The binder covers a helical surface on a hemerythrin-like domain-containing protein from a Phycisphaeraceae bacterium, where charged side chains lie among aromatic rings and methionines. Every structure and binding effect here comes from computation, and none has been measured.

Target sequence: MTDFKHDAIVRHEALIPFSRDHYVGLVQARHLIQAANADAGARRKALTDFVNAWDADIAEHFYDEERLLMQLMGTDDQQRLFDEHEQLMQFADHAFEMQHQDDPDPQIVRQIGQCLKQHIRWEERDLFTRLQKQLSATVLGKLQHKTQAIEASRNRS

Starting design, an 88-residue minibinder: MDIEEAKEVLDELLEKAEKSASTRLKRRIIEDIKELMSNGGKSNLFILFRLAYRLAKYANDGELRKIFSEFGDKFYPELLKDYKDFNR

Predicted starting complex, target first:
């Protein structure tokens, strides 16, 4: 009964694995934004941590959203999801190069963190909220089976 | 839109991608394209285009990007223009 403490949103079980993935991204976004206000060494470390999280978790999370959710949303949402994932993919490429610079540009480090944070918040606060209300119980049940299987396979590897 | 013709180009893309070095994500994308190709339908073809783009981009391989550009030019020219950075 802790679910009515500060959080008014109850996430459908089919989407919970995606929301868990978002925690990893929000941690990285916070660290990048903080490092943009810190020294060059902190910026390099935040970039390296982001690149490692991208390779281990975030890229696959974006792929899973495209594979499992894109077919369930309208064209405008499909385009926004794809475009924002593409922008972040380009930022991950930039972060990979920048982590080795003596003085990575703090404005770009801040941009990466802000873009990642804004994208995740759009998904959590707007997209996922609409999807779980609009999709039928049958569709959500099928989605849940798939997202549970994906999360189980990640735990084994 | 002729899904069987699109599958021929996607088969070439998949063949090249399977021969290159692979990450777990790349292998998952390959398997999912194959699954969607067996199912058919217009909505599947749009999703196949997006997945093929991701595969070509993640592989960072000139031949895969060329095959994807051929697929995009033939079946989704307006969408291909939207990905201006793809060929840089």
């Amino acid at each position: 009964m802790t679910d009515f403490k500060h959080d008014a949103i109850v996430r459908h079980e089919a989407l919970i694995p995606f929301s868990r993935d978002h925690y990893v991204g929000l941690v990285q976004a916070r660290h990048l934004i903080q490092a943009a206000n810190a020294d060059a060494g902190a910026r390099r470390k935040a970039l390296t941590d982001f690149v490692n999280a991208w390779d281990a978790d975030i890229a696959e999370h974006f792929y899973d959203e495209e594979r499992l959710l894109m077919q369930l949303m309208g064209t405008d949402d499909q385009q926004r999801l794809f475009d924002e994932h593409e922008q972040l993919m380009q930022f991950a490429d930039h972060a990979f190069e920048m982590q080795h610079q003596d003085d990575p540009d703090p404005q770009i480090v801040r941009q990466i963190g802000q873009c990642l944070k804004q994208h995740i918040r759009w998904e959590e606060r707007d997209l996922f909220t609409r999807l779980q209300k609009q999709l039928s119980a049958t569709v959500l049940g099928k989605l849940q089976h798939k997202t549970q299987a994906i999360e189980a396979s990640r735990n084994r590897s | 839109m002729d899904i069987e013709e699109a599958k021929e180009v996607l088969d070439e893309l998949l063949e090249k991608a399977e021969k290159s070095a692979s990450t777990r994500l790349k292998r998952r994308i390959i398997e999912d394209i194959k699954e969607l190709m067996s199912n058919g339908g217009k909505s599947n073809l749009f999703i196949l285009f997006r997945l093929a783009y991701r595969l070509a981009k993640y592989a960072n391989d000139g031949e895969l990007r060329k095959i994807f550009s051929e697929f995009g030019d033939k079946f989704y020219p307006e969408l291909l223009k939207d990905y201006k950075d793809f060929n840089r």

Swaps are always in the binder, and each mutant is built on, and compared with, the best design so far.

## Position 58

Q: Is predicted binding diminished by Tyr58 to Phe?

A: No, it is about the same. Tyr58 rests against the target's Met89, and Phe keeps the ring while dropping the hydroxyl. The mutant cannot be placed reliably, so its contacts are unknown. Tyr stays.

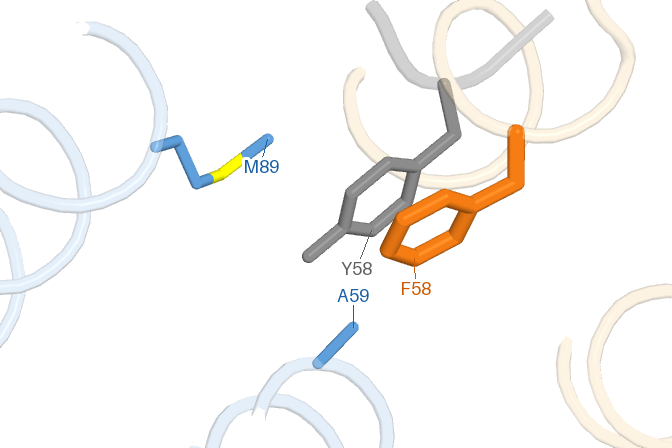
Tyr58 to Phe near Ala59 and Met89, with the old side chain gray, the new one orange and target residues blue. Throughout, dashed lines are the polar contacts of just the one model drawn; only those that persist from model to model count as bonds in the text.

## Positions 24 and 25

Q: Does Arg24 to Tyr with Leu25 to His improve predicted binding?

A: No, it declines. In the second helix, Arg24 forms a salt bridge with the target's Glu60, while Leu25 nestles against Ala59, Glu60 and Tyr63. Losing either the charge or the greasy packing could hurt, but the mutant's pose is uncertain. Both swaps are dropped.

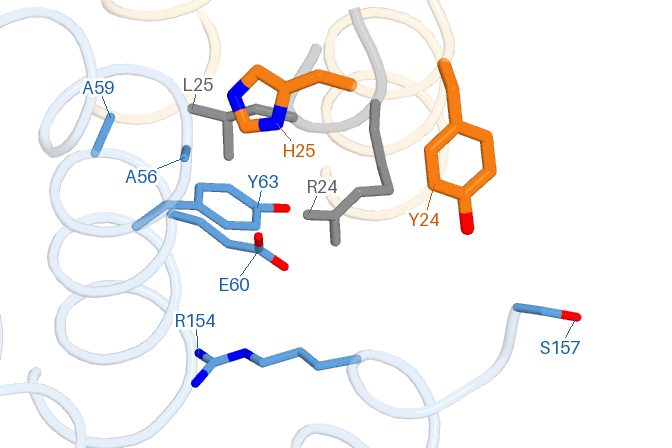
Arg24 to Tyr and Leu25 to His, near the target's Ala59, Glu60 and Tyr63.

## Position 53

Q: How does Tyr53 to Phe alter recognition of the target?

A: Predicted recognition is essentially unchanged. Tyr53 touches and hydrogen-bonds to the target's Glu86, whereas Phe, lacking the hydroxyl, finds no lasting partner. The binder shifts, its Tyr58 leaves Met89, and its Arg50 pairs with Glu66, perhaps compensating. Tyr remains.

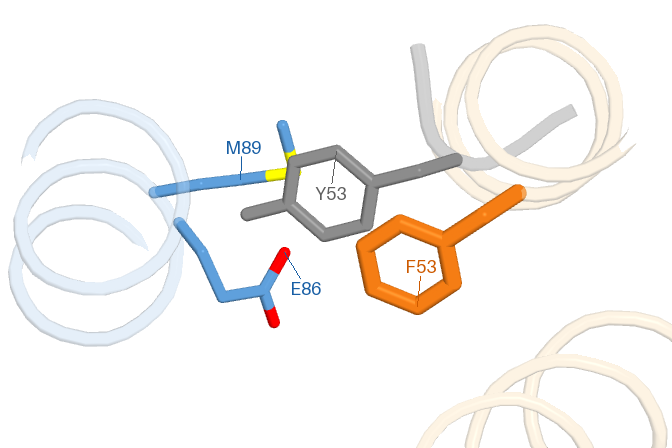
Tyr53 to Phe near the target's Glu86 and Met89, with the old binder laid onto the new pose.

## Position 25

Q: Would you expect Leu25 to Ala to destabilise the complex?

A: Yes, it is predicted to be less stable. No dependable pose emerges, but Ala is probably too short to replace Leu against the target's Ala59, Glu60 and Tyr63. Leu stays.

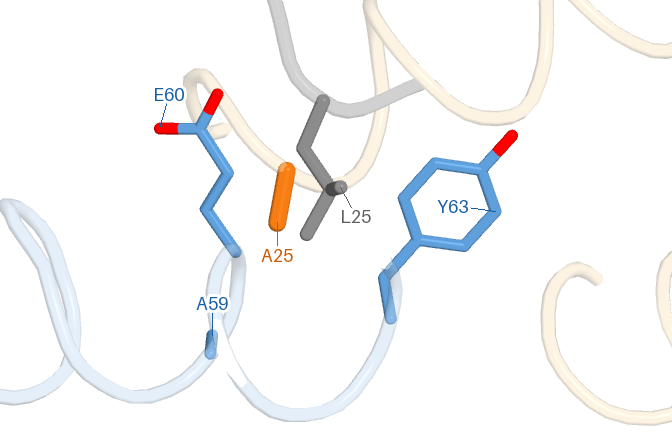
Leu25 to Ala beside the target's Ala59, Glu60 and Tyr63.

## Positions 29 and 32

Q: Assume Ile29 to Phe and Asp32 to Val are introduced. Is binding predicted to drop?

A: Yes. Ile29 leans on the target's Tyr63, while Asp32 hydrogen-bonds to that tyrosine and forms a salt bridge with Arg67. Val can make neither polar link, and Phe may crowd the site. With the pose unresolved, either could be responsible, and neither is kept.

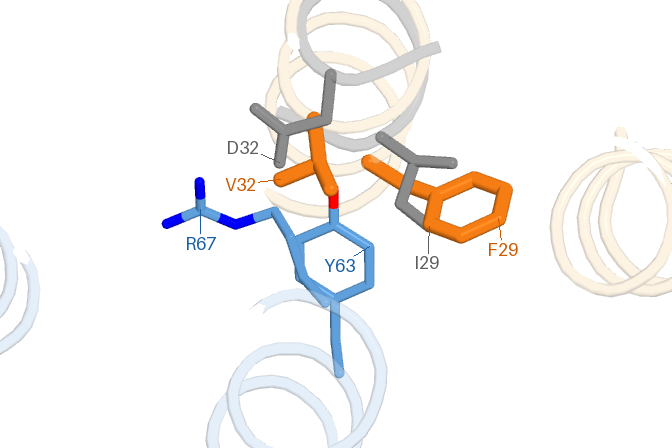
Ile29 to Phe and Asp32 to Val near the target's Tyr63 and Arg67, with the mutant laid onto the earlier pose.

## Positions 28 and 85

Q: Is predicted binding diminished by Arg28 to Lys with Asp85 to Asn?

A: No, it holds level. Lys keeps Arg's salt bridges to the target's Glu60 and Asp64 and its contact with Tyr63, so it seems a workable substitute. Asp85 has no regular partner, and Asn only grazes the target's Gln90. The pair is not adopted.

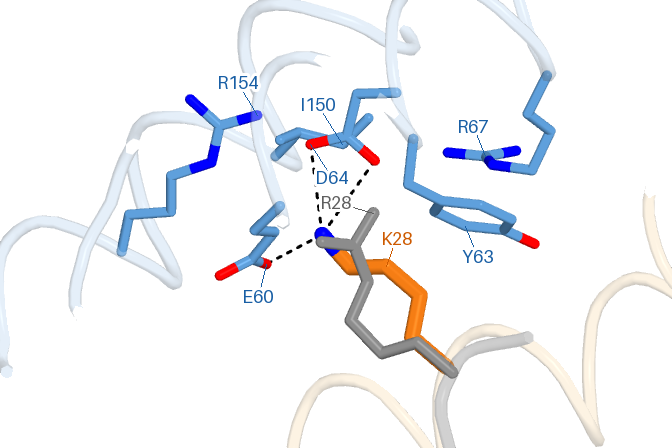
Arg28 to Lys among the target's Glu60, Tyr63, Asp64 and Arg154.

## Positions 28 and 51

Q: Against the best design so far, does Arg28 to Tyr with Leu51 to Phe improve binding?

A: No, binding is predicted to decline. Tyr removes the positive charge facing the target's Glu60 and Asp64, while Phe puts a rigid ring where Leu51 meets Tyr63. Either might be costly, though there is no trustworthy pose to consult. Both are discarded.

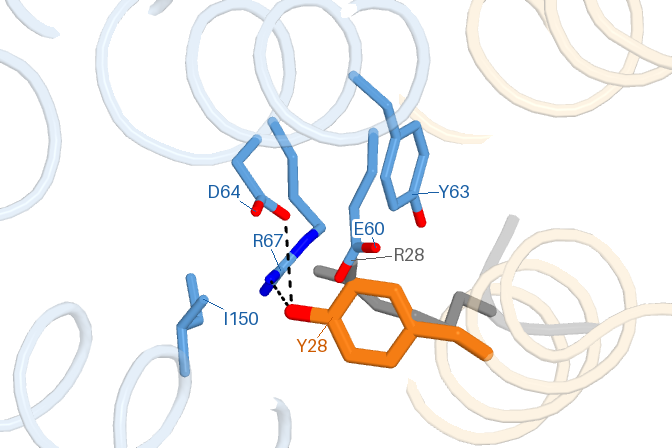
Arg28 to Tyr near the target's Glu60, Tyr63 and Asp64.

## Positions 32 and 83

Q: How does Asp32 to Tyr with Tyr83 to Leu alter recognition?

A: Predicted recognition worsens. Asp32's charge pairing with the target's Arg67 is again removed, along with the ring that Tyr83, in the fourth helix, sets against the target's Phe82. The new arrangement is uncertain and the two effects cannot be separated. Neither swap survives.

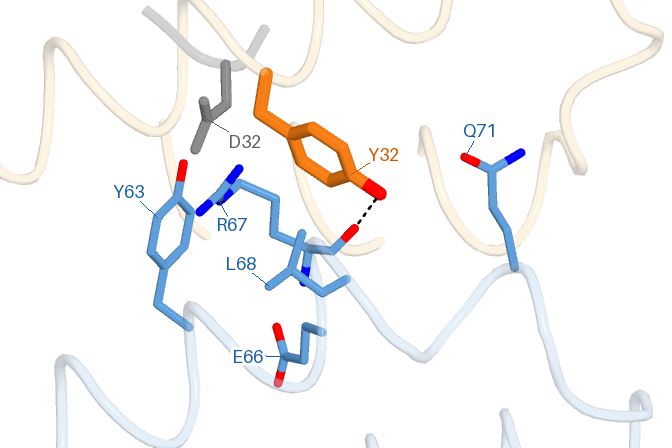
Asp32 to Tyr near the target's Tyr63 and Arg67.

## Positions 54 and 83

Q: Would you expect Arg54 to Tyr with Tyr83 to Phe to destabilise the complex?

A: No, the complex is predicted to be stabilised. Arg54, in the third helix, forms salt bridges with the target's Glu66 and Glu86 and touches Phe82 and Met89. Tyr instead fits against Tyr63, Glu66 and Met89, hydrogen-bonding to Glu66. A ring with a polar tip plausibly suits this mixed patch.

As the binder shifts, position 83 moves from the target's Phe82 to Met70 and Gln71. The binder's Phe46 also reaches Met70, and its Arg50 takes over the salt bridge to Glu66. The swaps share the credit, and this becomes the best design so far.

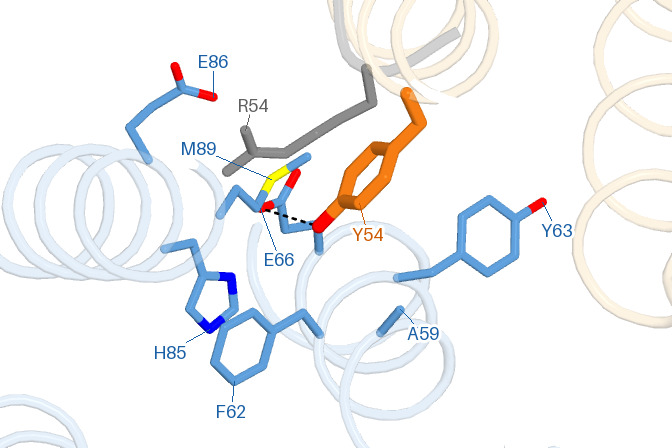
Arg54 to Tyr among the target's Tyr63, Glu66, Glu86 and Met89.

## Positions 28 and 88

Q: Assume Arg28 to His and Arg88 to Gln are introduced. Is binding predicted to drop?

A: Yes, sharply. His is shorter and mostly uncharged, a poor replacement opposite the target's Glu60 and Asp64. Arg88, at the binder's tail, has no stable target contact, so position 28 is the likelier cause, although the pose is unreliable. Both swaps are left behind.

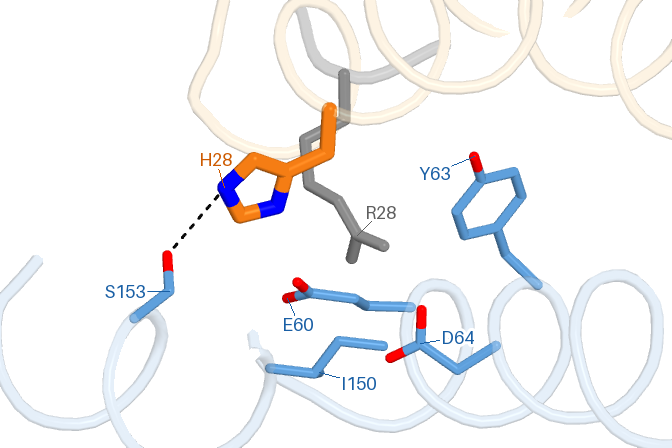
Arg28 to His near the target's Glu60, Tyr63 and Asp64.

## Positions 28 and 69

Q: Is predicted binding diminished by Arg28 to Lys with Ser69 to Asn?

A: No, it is enhanced. Lys preserves the salt bridges to the target's Glu60 and Asp64, and position 69 makes no consistent contact before or after. The binder resettles, bringing its Glu35 and Leu36 to the target's Arg67 while Leu25 leaves Tyr63. Lys28 brought no gain in its earlier pairing, so neither swap can be singled out. Both carry forward.

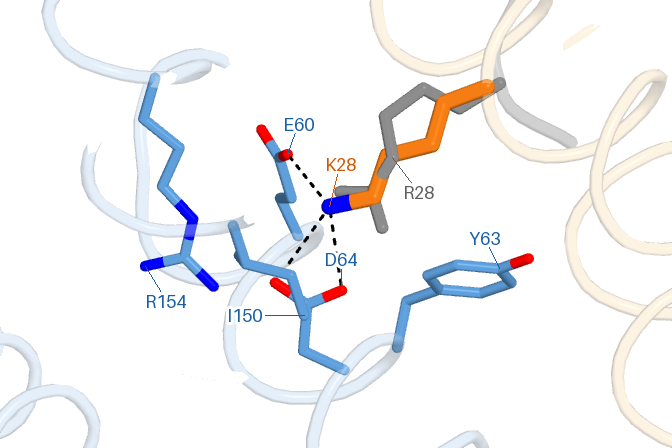
Arg28 to Lys beside the target's Glu60, Tyr63, Asp64 and Arg154.

## Position 51

Q: Compared with the best design so far, does Leu51 to Met improve binding?

A: Yes, predicted binding improves. Both side chains lie against the target's Tyr63 and Arg67, but the flexible, unbranched Met may fit more comfortably. Elsewhere, the binder's Asp82 and Phe86 reach the target's Gln90 and Asp93, respectively, while Glu35 and Leu36 release Arg67. Met is kept.

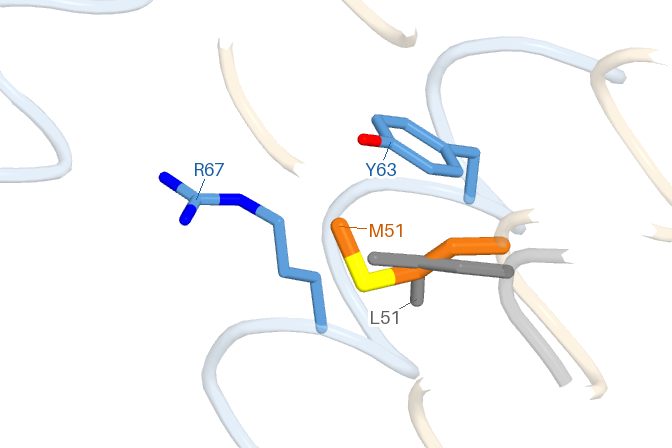
Leu51 to Met against the target's Tyr63 and Arg67.

## Positions 24 and 86

Q: How does Arg24 to Tyr with Phe86 to Leu alter recognition?

A: It worsens in the prediction. Tyr24 trades the salt bridge with the target's Glu60 for a hydrogen bond to Ser153, probably a poor exchange. Leu86 loses Phe's contact with Asp93, and the binder's Phe46 comes off Met70. Either swap could contribute, and both are dropped.

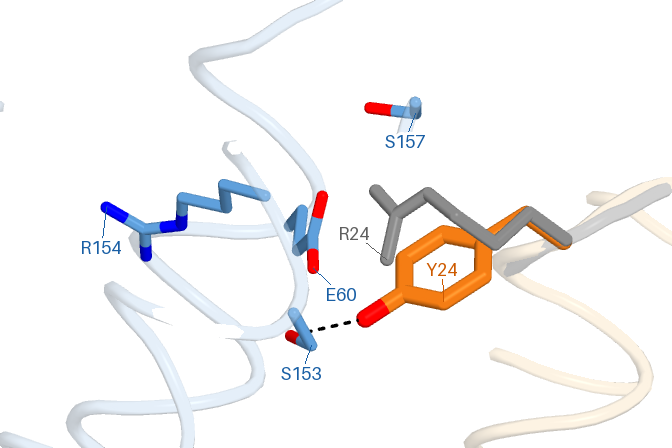
Arg24 to Tyr near the target's Glu60, Ser153 and Arg154.

## Positions 26 and 53

Q: Would you expect Lys26 to Thr with Tyr53 to Phe to destabilise the complex?

A: No, it is predicted to be more stable. Neither Lys26 nor Thr26 holds onto the target. Tyr53 now sits on the target's Met89 without its earlier hydrogen bond, so Phe can keep that contact at little apparent cost. The binder's Phe86 moves from Asp93 to Gln71. These contacts do not clearly explain the gain, and both swaps carry forward.

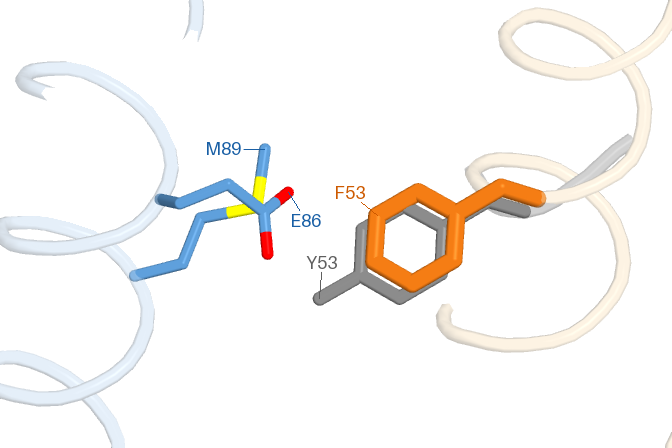
Tyr53 to Phe near the target's Glu86 and Met89.

## Positions 15 and 84

Q: Assume Glu15 to Ile and Lys84 to Asn are introduced. Is binding predicted to drop?

A: No, it stays about level. Neither position engages the target before or after, which may explain why, although the binder's Phe86 slips off Gln71. The swaps are not kept.

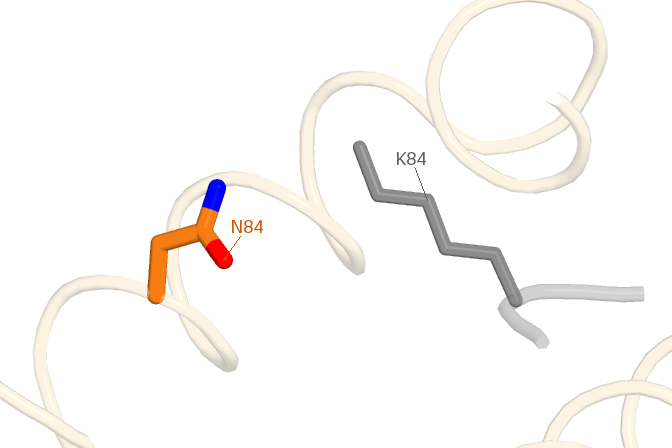
Lys84 to Asn, with the old binder laid onto the new pose and no target residue close enough to draw.

## What this target wants

The best design overall carries Lys26 to Thr, Arg28 to Lys, Leu51 to Met, Tyr53 to Phe, Arg54 to Tyr, Ser69 to Asn and Tyr83 to Phe. It is predicted to bind far better than the start, with a confidently modelled interface.

Final design: MDIEEAKEVLDELLEKAEKSASTRLTRKIIEDIKELMSNGGKSNLFILFRMAFYLAKYANDGELRKIFNEFGDKFYPELLKDFKDFNR

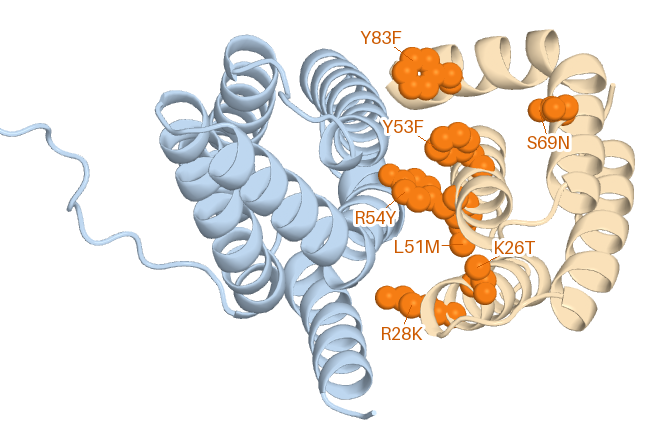
The final complex, with the target pale blue, the binder pale orange and side chains that differ from the start as orange spheres.

The predictions favor complementary charges on the binder's second helix: Arg24 facing the target's Glu60, Lys or Arg at 28 facing Glu60 and Asp64, and Asp32 meeting Arg67 and Tyr63. Between them, Leu25 and Ile29 supply nonpolar packing.

On the third helix, they favor flexible Met51 against the target's Tyr63 and Arg67, Tyr54 packing on Tyr63 and Met89 while hydrogen-bonding to Glu66, and a ring at 53 over Met89. The binder's Arg50 pairs with Glu66 and Glu86, and its Phe46 and Phe86 cover Met70.

They argue against shrinking Leu25 to Ala, and against removing the charge at 24, 28 or 32, though those charges are only ever removed alongside a second swap.